The target is a DUF1579 domain-containing protein from Sphingomonadales.

Target sequence: MTKAAALAGALLLSLATGAGAENVAPALTVAQARASLAGEWNAQLQYRDYQSGEWQGIPFKTTITMVSDGVTQIRTSAYDDGPKAGTVWITSVSLLARDGTTEYSGTYRAGRPAEHEAAKLRLEAGTDAAHWVLVSETQGRDDDRPARIREVTTREGDRVTTEKQVDFTDDAKDEWLVRNRTVLVRVVG

Starting minibinder sequence: MRDRLARIYVTLRDRDGAVVEHASVTIRAYLDDADVEKLRQFARPDPPEGYDVTVRIEVEDLDA

A model of the two together, with the target as the first chain:
Amino acid sequence: MTKAAALAGALLLSLATGAGAENVAPALTVAQARASLAGEWNAQLQYRDYQSGEWQGIPFKTTITMVSDGVTQIRTSAYDDGPKAGTVWITSVSLLARDGTTEYSGTYRAGRPAEHEAAKLRLEAGTDAAHWVLVSETQGRDDDRPARIREVTTREGDRVTTEKQVDFTDDAKDEWLVRNRTVLVRVVG
Amino acid sequence: MRDRLARIYVTLRDRDGAVVEHASVTIRAYLDDADVEKLRQFARPDPPEGYDVTVRIEVEDLDA
């Protein structure tokens, strides 16, 4: 009876598990962190009210889809932008390059110029697909000034928080200024 | 500044030619001709080994 050989496999599993019980999962990659974002999210774009010092938010909904190539991501966000503009749709398409750290992206919104950028990504922490910190850096403009732009994205279970920081490069200061924050909470059925 | 729709179709095939994935997105923005050229970066992605990627881009000018 060959089913006893299957039980021997279970015994080997016990010994291997006992010896290497830490069973360190392969290090989380940038690609895996990006892919883990797939799904539907209730979201807020948050900014600080300078008068009160409190965070205020604009709700929106985001759907993130990963193509099965593991590197192409489509993100569609719907914002309520007041009675005149109504629902504003912002769509981004991004591609993680073969180097695993360069992200090319385009962001598109009716009535606005297309925005295209390249950013360098690094994973600062990651224990699994639901717990990680991803940092994105790019060169760009903010308030019509040249700047380094850094986004720190933290995944904590069903919550994702992105803080946008800007270091203007047209002055002598080495200073990161917090511009806004986005909070996503996964939609549960 | 031209108000345009662009439809981007991405088809991923394995080494046997079978379609593994078909994805599409419709975007709307002001797209000048340089922006359309940049959309071709998505037409030439750097796919994982063992896959062929076909990208088709259709652009519609909404300004009459």
């Amino acid at each position: 009876m060959t089913k006893a050989a299957a039980l021997a496999g279970a015994l080997l599993l016990s010994l291997a598990t006992g010896a290497g019980a830490e069973n360190v999962a392969p290090a989380l990659t940038v690609a895996q962190a990006r892919a883990s974002l797939a799904g539907e999210w209730n979201a807020q774009l948050q900014y600080r009210d300078y008068q009160s010092g409190e965070w205020q938010g604009i709700p929106f909904k985001t759907t993130i889809t990963m193509v099965s190539d593991g590197v192409t991501q489509i993100r569609t966000s719907a914002y309520d932008d007041g009675p005149k503009a109504g629902t504003v749709w912002i769509t981004s398409v991004s591609l993680l390059a073969r180097d695993g750290t360069t992200e090319y992206s385009g962001t598109y919104r009716a009535g606005r110029p297309a925005e295209h950028e390249a950013a360098k990504l690094r994973l600062e922490a990651g224990t699994d697909a639901a717990h990680w910190v991803l940092v994105s850096e790019t060169q760009g403009r903010d308030d019509d000034r040249p700047a380094r732009i850094r986004e720190v994205t933290t995944r904590e279970g069903d919550r994702v928080t992105t803080e946008k920081q800007v270091d203007f490069t047209d002055d002598a200061k080495d200073e990161w200024l917090v511009r806004n924050r986005t909070v996503l909470v996964r939609v549960v059925g | 500044m031209r108000d345009r729709l662009a439809r981007i179709y991405v088809t991923l095939r394995d080494r046997d030619g079978a379609v593994v994935e078909h994805a599409s997105v419709t975007i709307r923005a002001y797209l000048d001709d340089a922006d359309v050229e940049k959309l071709r970066q998505f037409a030439r992605p750097d796919p994982p080994e063992g896959y062929d990627v076909t990208v088709r881009i259709e652009v519609e000018d909404l300004d009459a």

All structures and effects on binding described here come from computation rather than experiment.

## Mutant 1

What does Y30→E do in the binder's second strand?

Result: The modelled interaction gets weaker. Y30 rests against target G111, R112 and P113, while its backbone hydrogen-bonds to R112 and A114. The mutant cannot be placed reliably, but glutamate probably covers this target loop less well than a broad aromatic ring does.

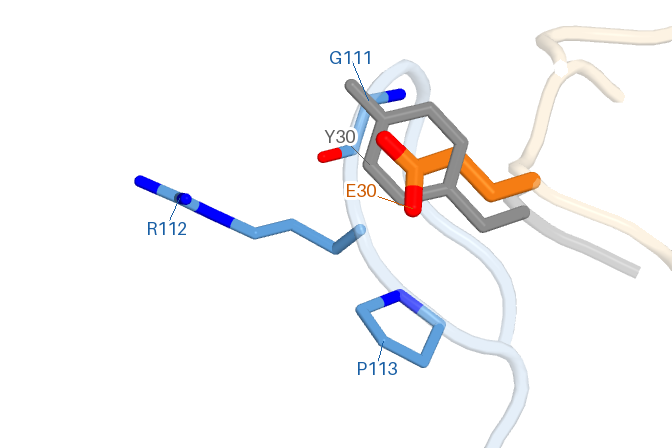
Y30→E beside target G111, R112 and P113, with the old side chain gray, the new one orange and target residues blue. These views use one predicted model apiece and draw its polar contacts as dashes; the text goes by what most predictions agree on, which may be fewer bonds.

## Mutant 2

How does the binder respond to D35→Q in its first helix?

Result: The modelled interaction becomes much weaker. D35 touches target A114 and H116, and the glutamine's contacts are uncertain. The spot may favor a short side chain, a negative charge, or both.

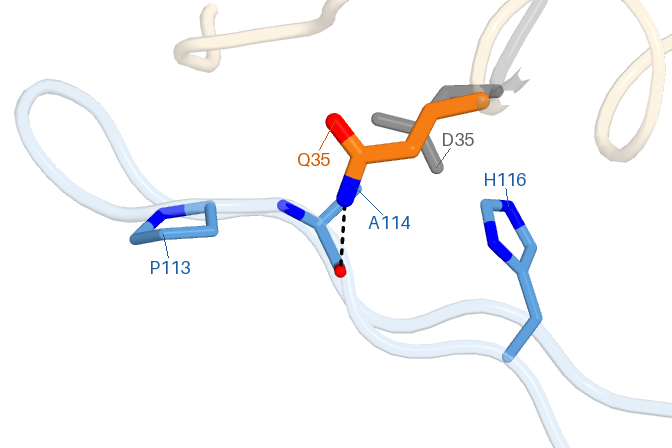
D35→Q with target P113, A114 and H116.

## Mutant 3

What follows from E21→H in the binder's second strand?

Result: This change weakens the modelled interaction. E21 lies against target V67 and S68 and hydrogen-bonds to S68. No dependable structure emerges with histidine, which may be a poorer partner for the serine than a carboxylate is.

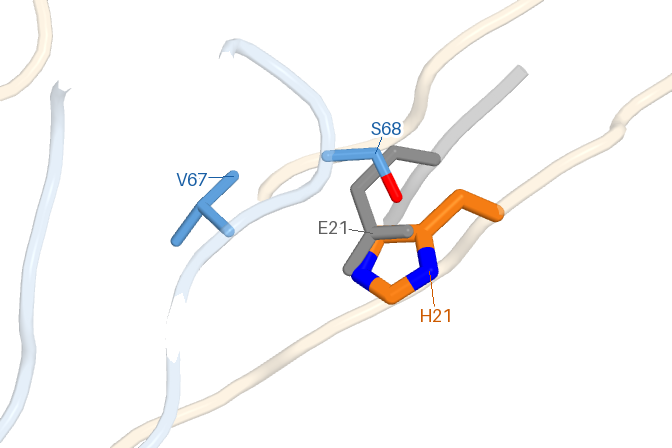
E21→H next to target V67 and S68.

## Mutant 4

What if the binder combines A29→G in its second strand with F42→R in its first helix?

Result: The modelled interaction is far weaker. A29 contacts target Y108 and A114, and F42 contacts target S105 and G106, but the mutant's position is unclear. Glycine removes a methyl group and can loosen a strand, while arginine replaces a nonpolar ring with a charge. Either could be responsible.

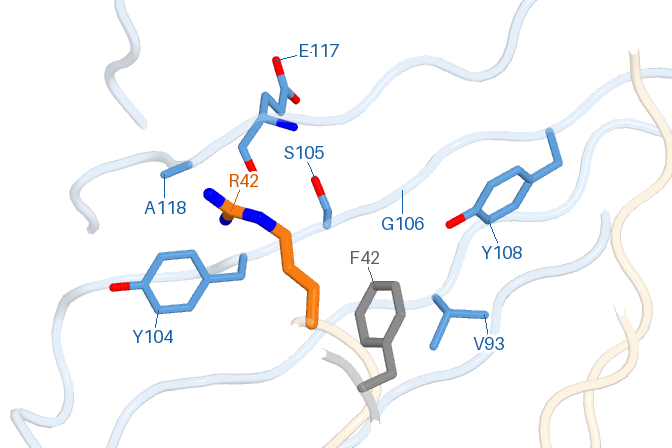
F42→R overlaid on the earlier design's pose, with target residues including S105, G106 and Y108.

## Mutant 5

How do I27→K in the binder's second strand and D46→N in a binder loop fare together?

Result: They greatly weaken the modelled interaction. I27 sits against target T91 and Y108, and D46 forms a salt bridge with target R98. The new contacts are unresolved, so the cost could come from burying lysine's charge, losing the salt bridge, or both.

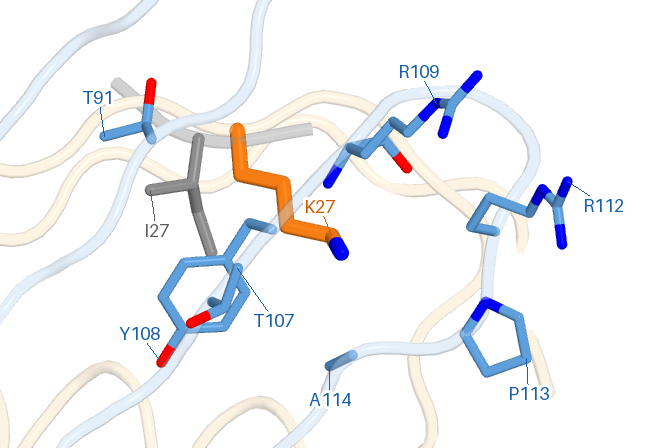
I27→K superimposed on the earlier design's pose, among target residues including T91 and Y108.

## Mutant 6

What happens with Y30→D in the binder's second strand plus P48→Q in a binder loop?

Result: A much weaker modelled interaction follows, and the starting sequence remains the best design so far. Y30 covers target G111 to P113, and P48 touches target D69. The mutant has no trustworthy placement. Losing the ring may hurt, as with Y30→E, but replacing proline could also make the binder loop too flexible.

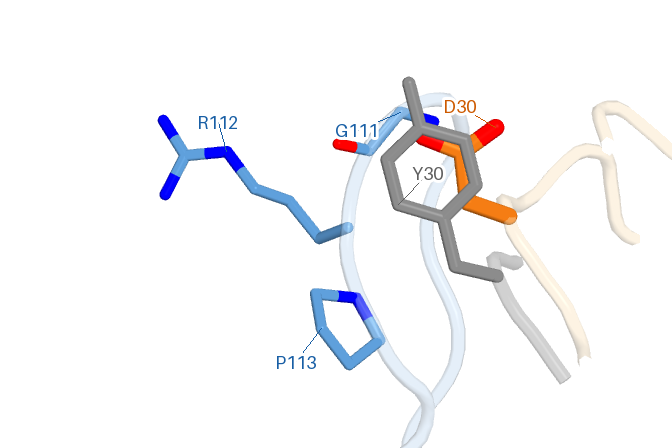
Y30→D with target G111, R112 and P113.

## Mutant 7

What comes of pairing L12→V in the binder's first strand with P47→N in a binder loop?

Result: The modelled interaction gets stronger, and both changes carry forward in the best design so far. The smaller V12 keeps leucine's contact with target D69 but loses S68. N47 makes the same backbone hydrogen bond to target R98 as proline does.

Elsewhere, binder F42 gains contacts with target S94 and L95, while binder D35 loses target A114. The helix may settle differently, though the contacts do not reveal which change helps.

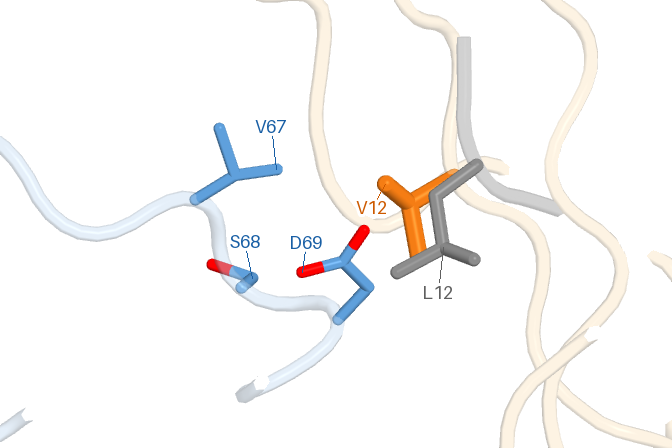
L12→V near target V67, S68 and D69.

## Mutant 8

What is the effect of E21→K in the binder's second strand together with L31→F in the following loop?

Result: The modelled interaction weakens sharply. In the best design so far, E21 hydrogen-bonds to both the side chain and backbone of target S68, and L31 touches target Y108. Where the mutant sits is uncertain. Lysine's side chain cannot accept hydrogen bonds as glutamate's does, and phenylalanine might crowd Y108.

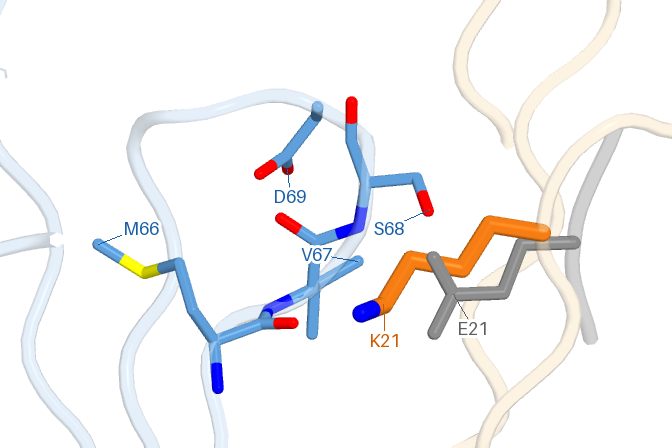
E21→K laid onto the earlier design's pose, beside target M66, V67, S68 and D69.

## Mutant 9

How does V25→A in the binder's second strand turn out?

Result: It leaves the modelled interaction much weaker. V25 makes a hydrophobic contact with target I74. The mutant yields no reliable complex, but alanine is probably too small to fill that space, and it is also less inclined than valine to form a strand.

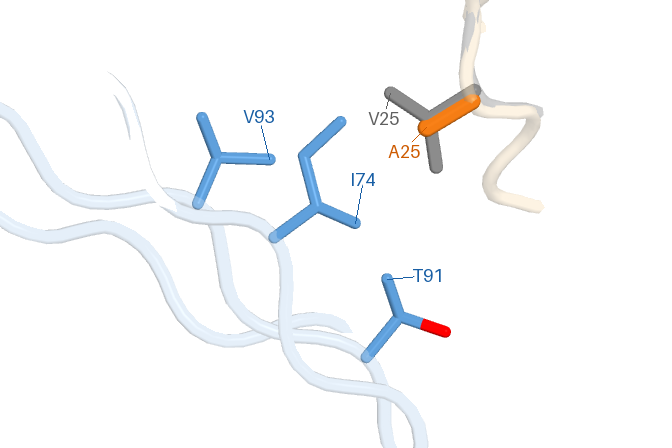
V25→A on the earlier design's pose, with target I74, T91 and V93.

## Mutant 10

What does F42→R, in the binder's first helix, do by itself?

Result: The modelled interaction gets far weaker. F42 lies across target V93, S94, L95, Y104 and S105, a partly hydrophobic strand surface that probably accommodates a charge poorly. Arginine's own contacts are unknown. This change may be enough to explain mutant 4, although that does not show A29→G to be harmless.

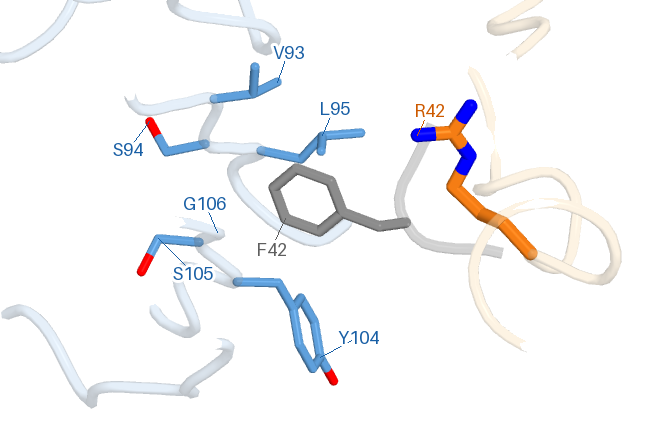
F42→R overlaid on the earlier design's pose, with target V93 to L95 and Y104 to G106.

## Mutant 11

What about F42→V in the binder's first helix, combined with N47→E in the loop beyond?

Result: Together they make the modelled interaction much weaker, and no clear binding arrangement emerges. Valine probably cannot span the target surface that F42 covers. N47 bonds to target R98 through its backbone, which glutamate could also do in principle, but the two effects cannot be separated.

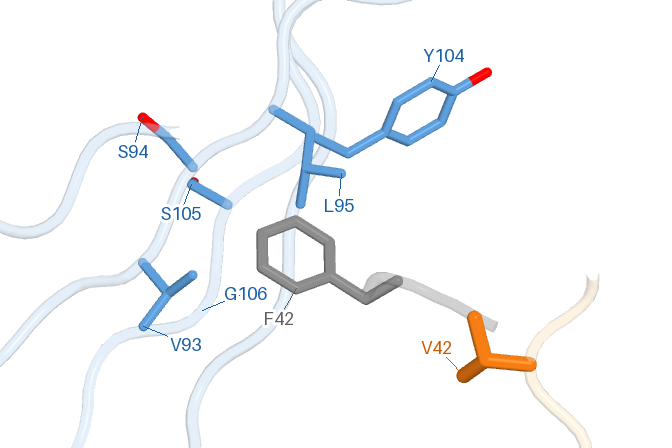
F42→V placed on the earlier design's pose, facing target V93 to L95 and Y104 to G106.

## Mutant 12

How does the binder take V25→R and Y30→L, both in its second strand?

Result: The modelled interaction comes out far weaker. V25 meets target I74, and Y30 meets target G111 to P113, while their replacements cannot be located with confidence. Arginine seems ill suited to a hydrophobic neighbor, and leucine lacks tyrosine's flat face, so both may contribute.

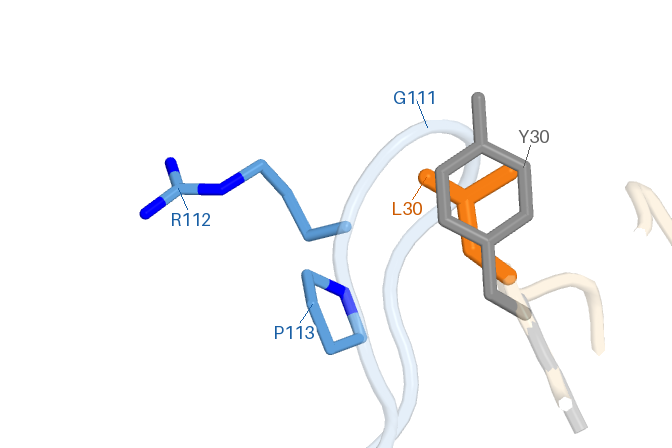
Y30→L alongside target G111, R112 and P113.

## Mutant 13

What happens when E21→D shortens a side chain in the binder's second strand?

Result: The change strengthens the modelled interaction and joins V12 and N47 in the best design so far. D21 keeps the hydrogen bonds to the side chain and backbone of target S68 but no longer touches V67. A shorter acid may hold the same bonds with less flexibility to lose. A preference for a carboxylate would also fit the histidine and lysine mutants.

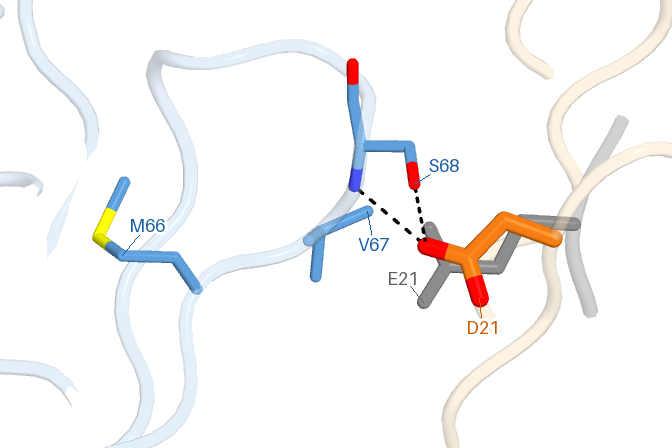
E21→D beside target M66, V67 and S68.

## Mutant 14

What does V25→R do alone in the binder's second strand?

Result: The modelled interaction becomes much weaker than that of the best design so far. Valine's partner is still target I74, and the arginine mutant has no dependable fit. This change could therefore account for mutant 12. Taken with V25→A, it suggests that the site needs a nonpolar side chain of moderate size.

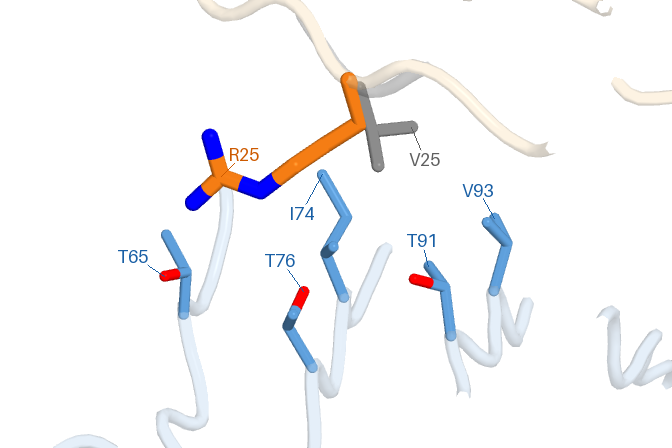
V25→R superimposed on the earlier design's pose, with target T65, I74, T76, T91 and V93.

## Mutant 15

How do I27→F in the binder's second strand and F42→Y in its first helix act together?

Result: The modelled interaction grows stronger, and both changes are kept. F27 contacts target T91 and Y108, just as isoleucine does. Before the change, F42 touches target V93, S94 and S105. Y42 retains only V93 among these, but adds hydrogen bonds to target Y108 and to the backbones of V93 and G106.

Unlike arginine or valine, tyrosine preserves the ring, and its hydroxyl can engage nearby polar groups. That plausibly explains the gain, though the larger F27 may also contribute.

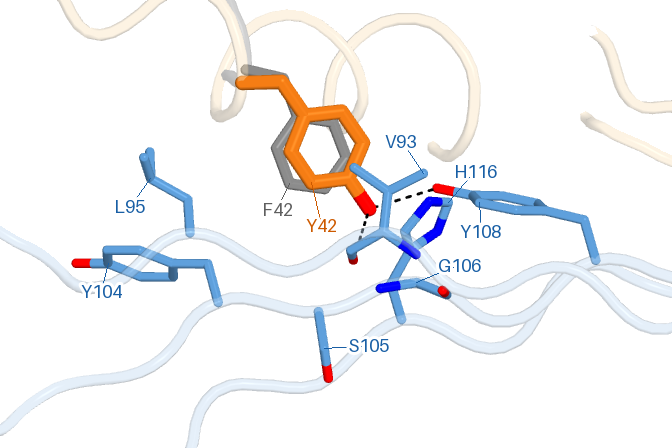
F42→Y among target residues including V93, G106 and Y108.

## What the target wants

Mutant 15 is the best design overall. It carries L12→V, E21→D, I27→F, F42→Y and P47→N, its interface is predicted with confidence, and its modelled interaction is much stronger than the starting design's.

Final sequence: MRDRLARIYVTVRDRDGAVVDHASVTFRAYLDDADVEKLRQYARPDNPEGYDVTVRIEVEDLDA

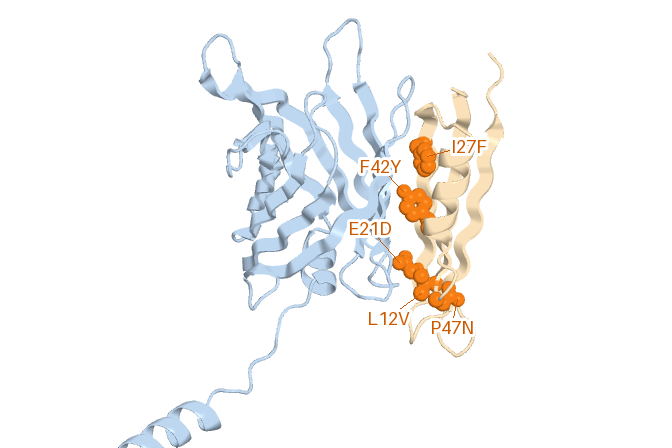
The whole final complex, with the target pale blue, the binder pale orange and side chains that differ from the start as orange spheres.

The predictions favor a binder strand that lays nonpolar side chains on the target's strands: V25 on target I74, and F27 on target T91 and Y108. Binder A29, L31 and L39 also gather around Y108. The backbones of binder R28 and Y30 hydrogen-bond to the target loop from A110 to A114, where tyrosine at position 30 fares better than glutamate.

In the binder helix, the predictions favor an aromatic ring at position 42, with tyrosine doing best in the company of F27, and aspartate over glutamine at position 35 beside target H116. Binder position 21 is best served by a short acid that hydrogen-bonds to target S68. Binder V12 and N47 are not among the final contacts, so their role remains unclear.

The predictions argue against alanine or arginine at binder position 25, arginine at 42 and histidine at 21. Lysine at 21 or 27, aspartate or leucine at 30, and valine at 42 also look unfavorable, though each appears only alongside another change.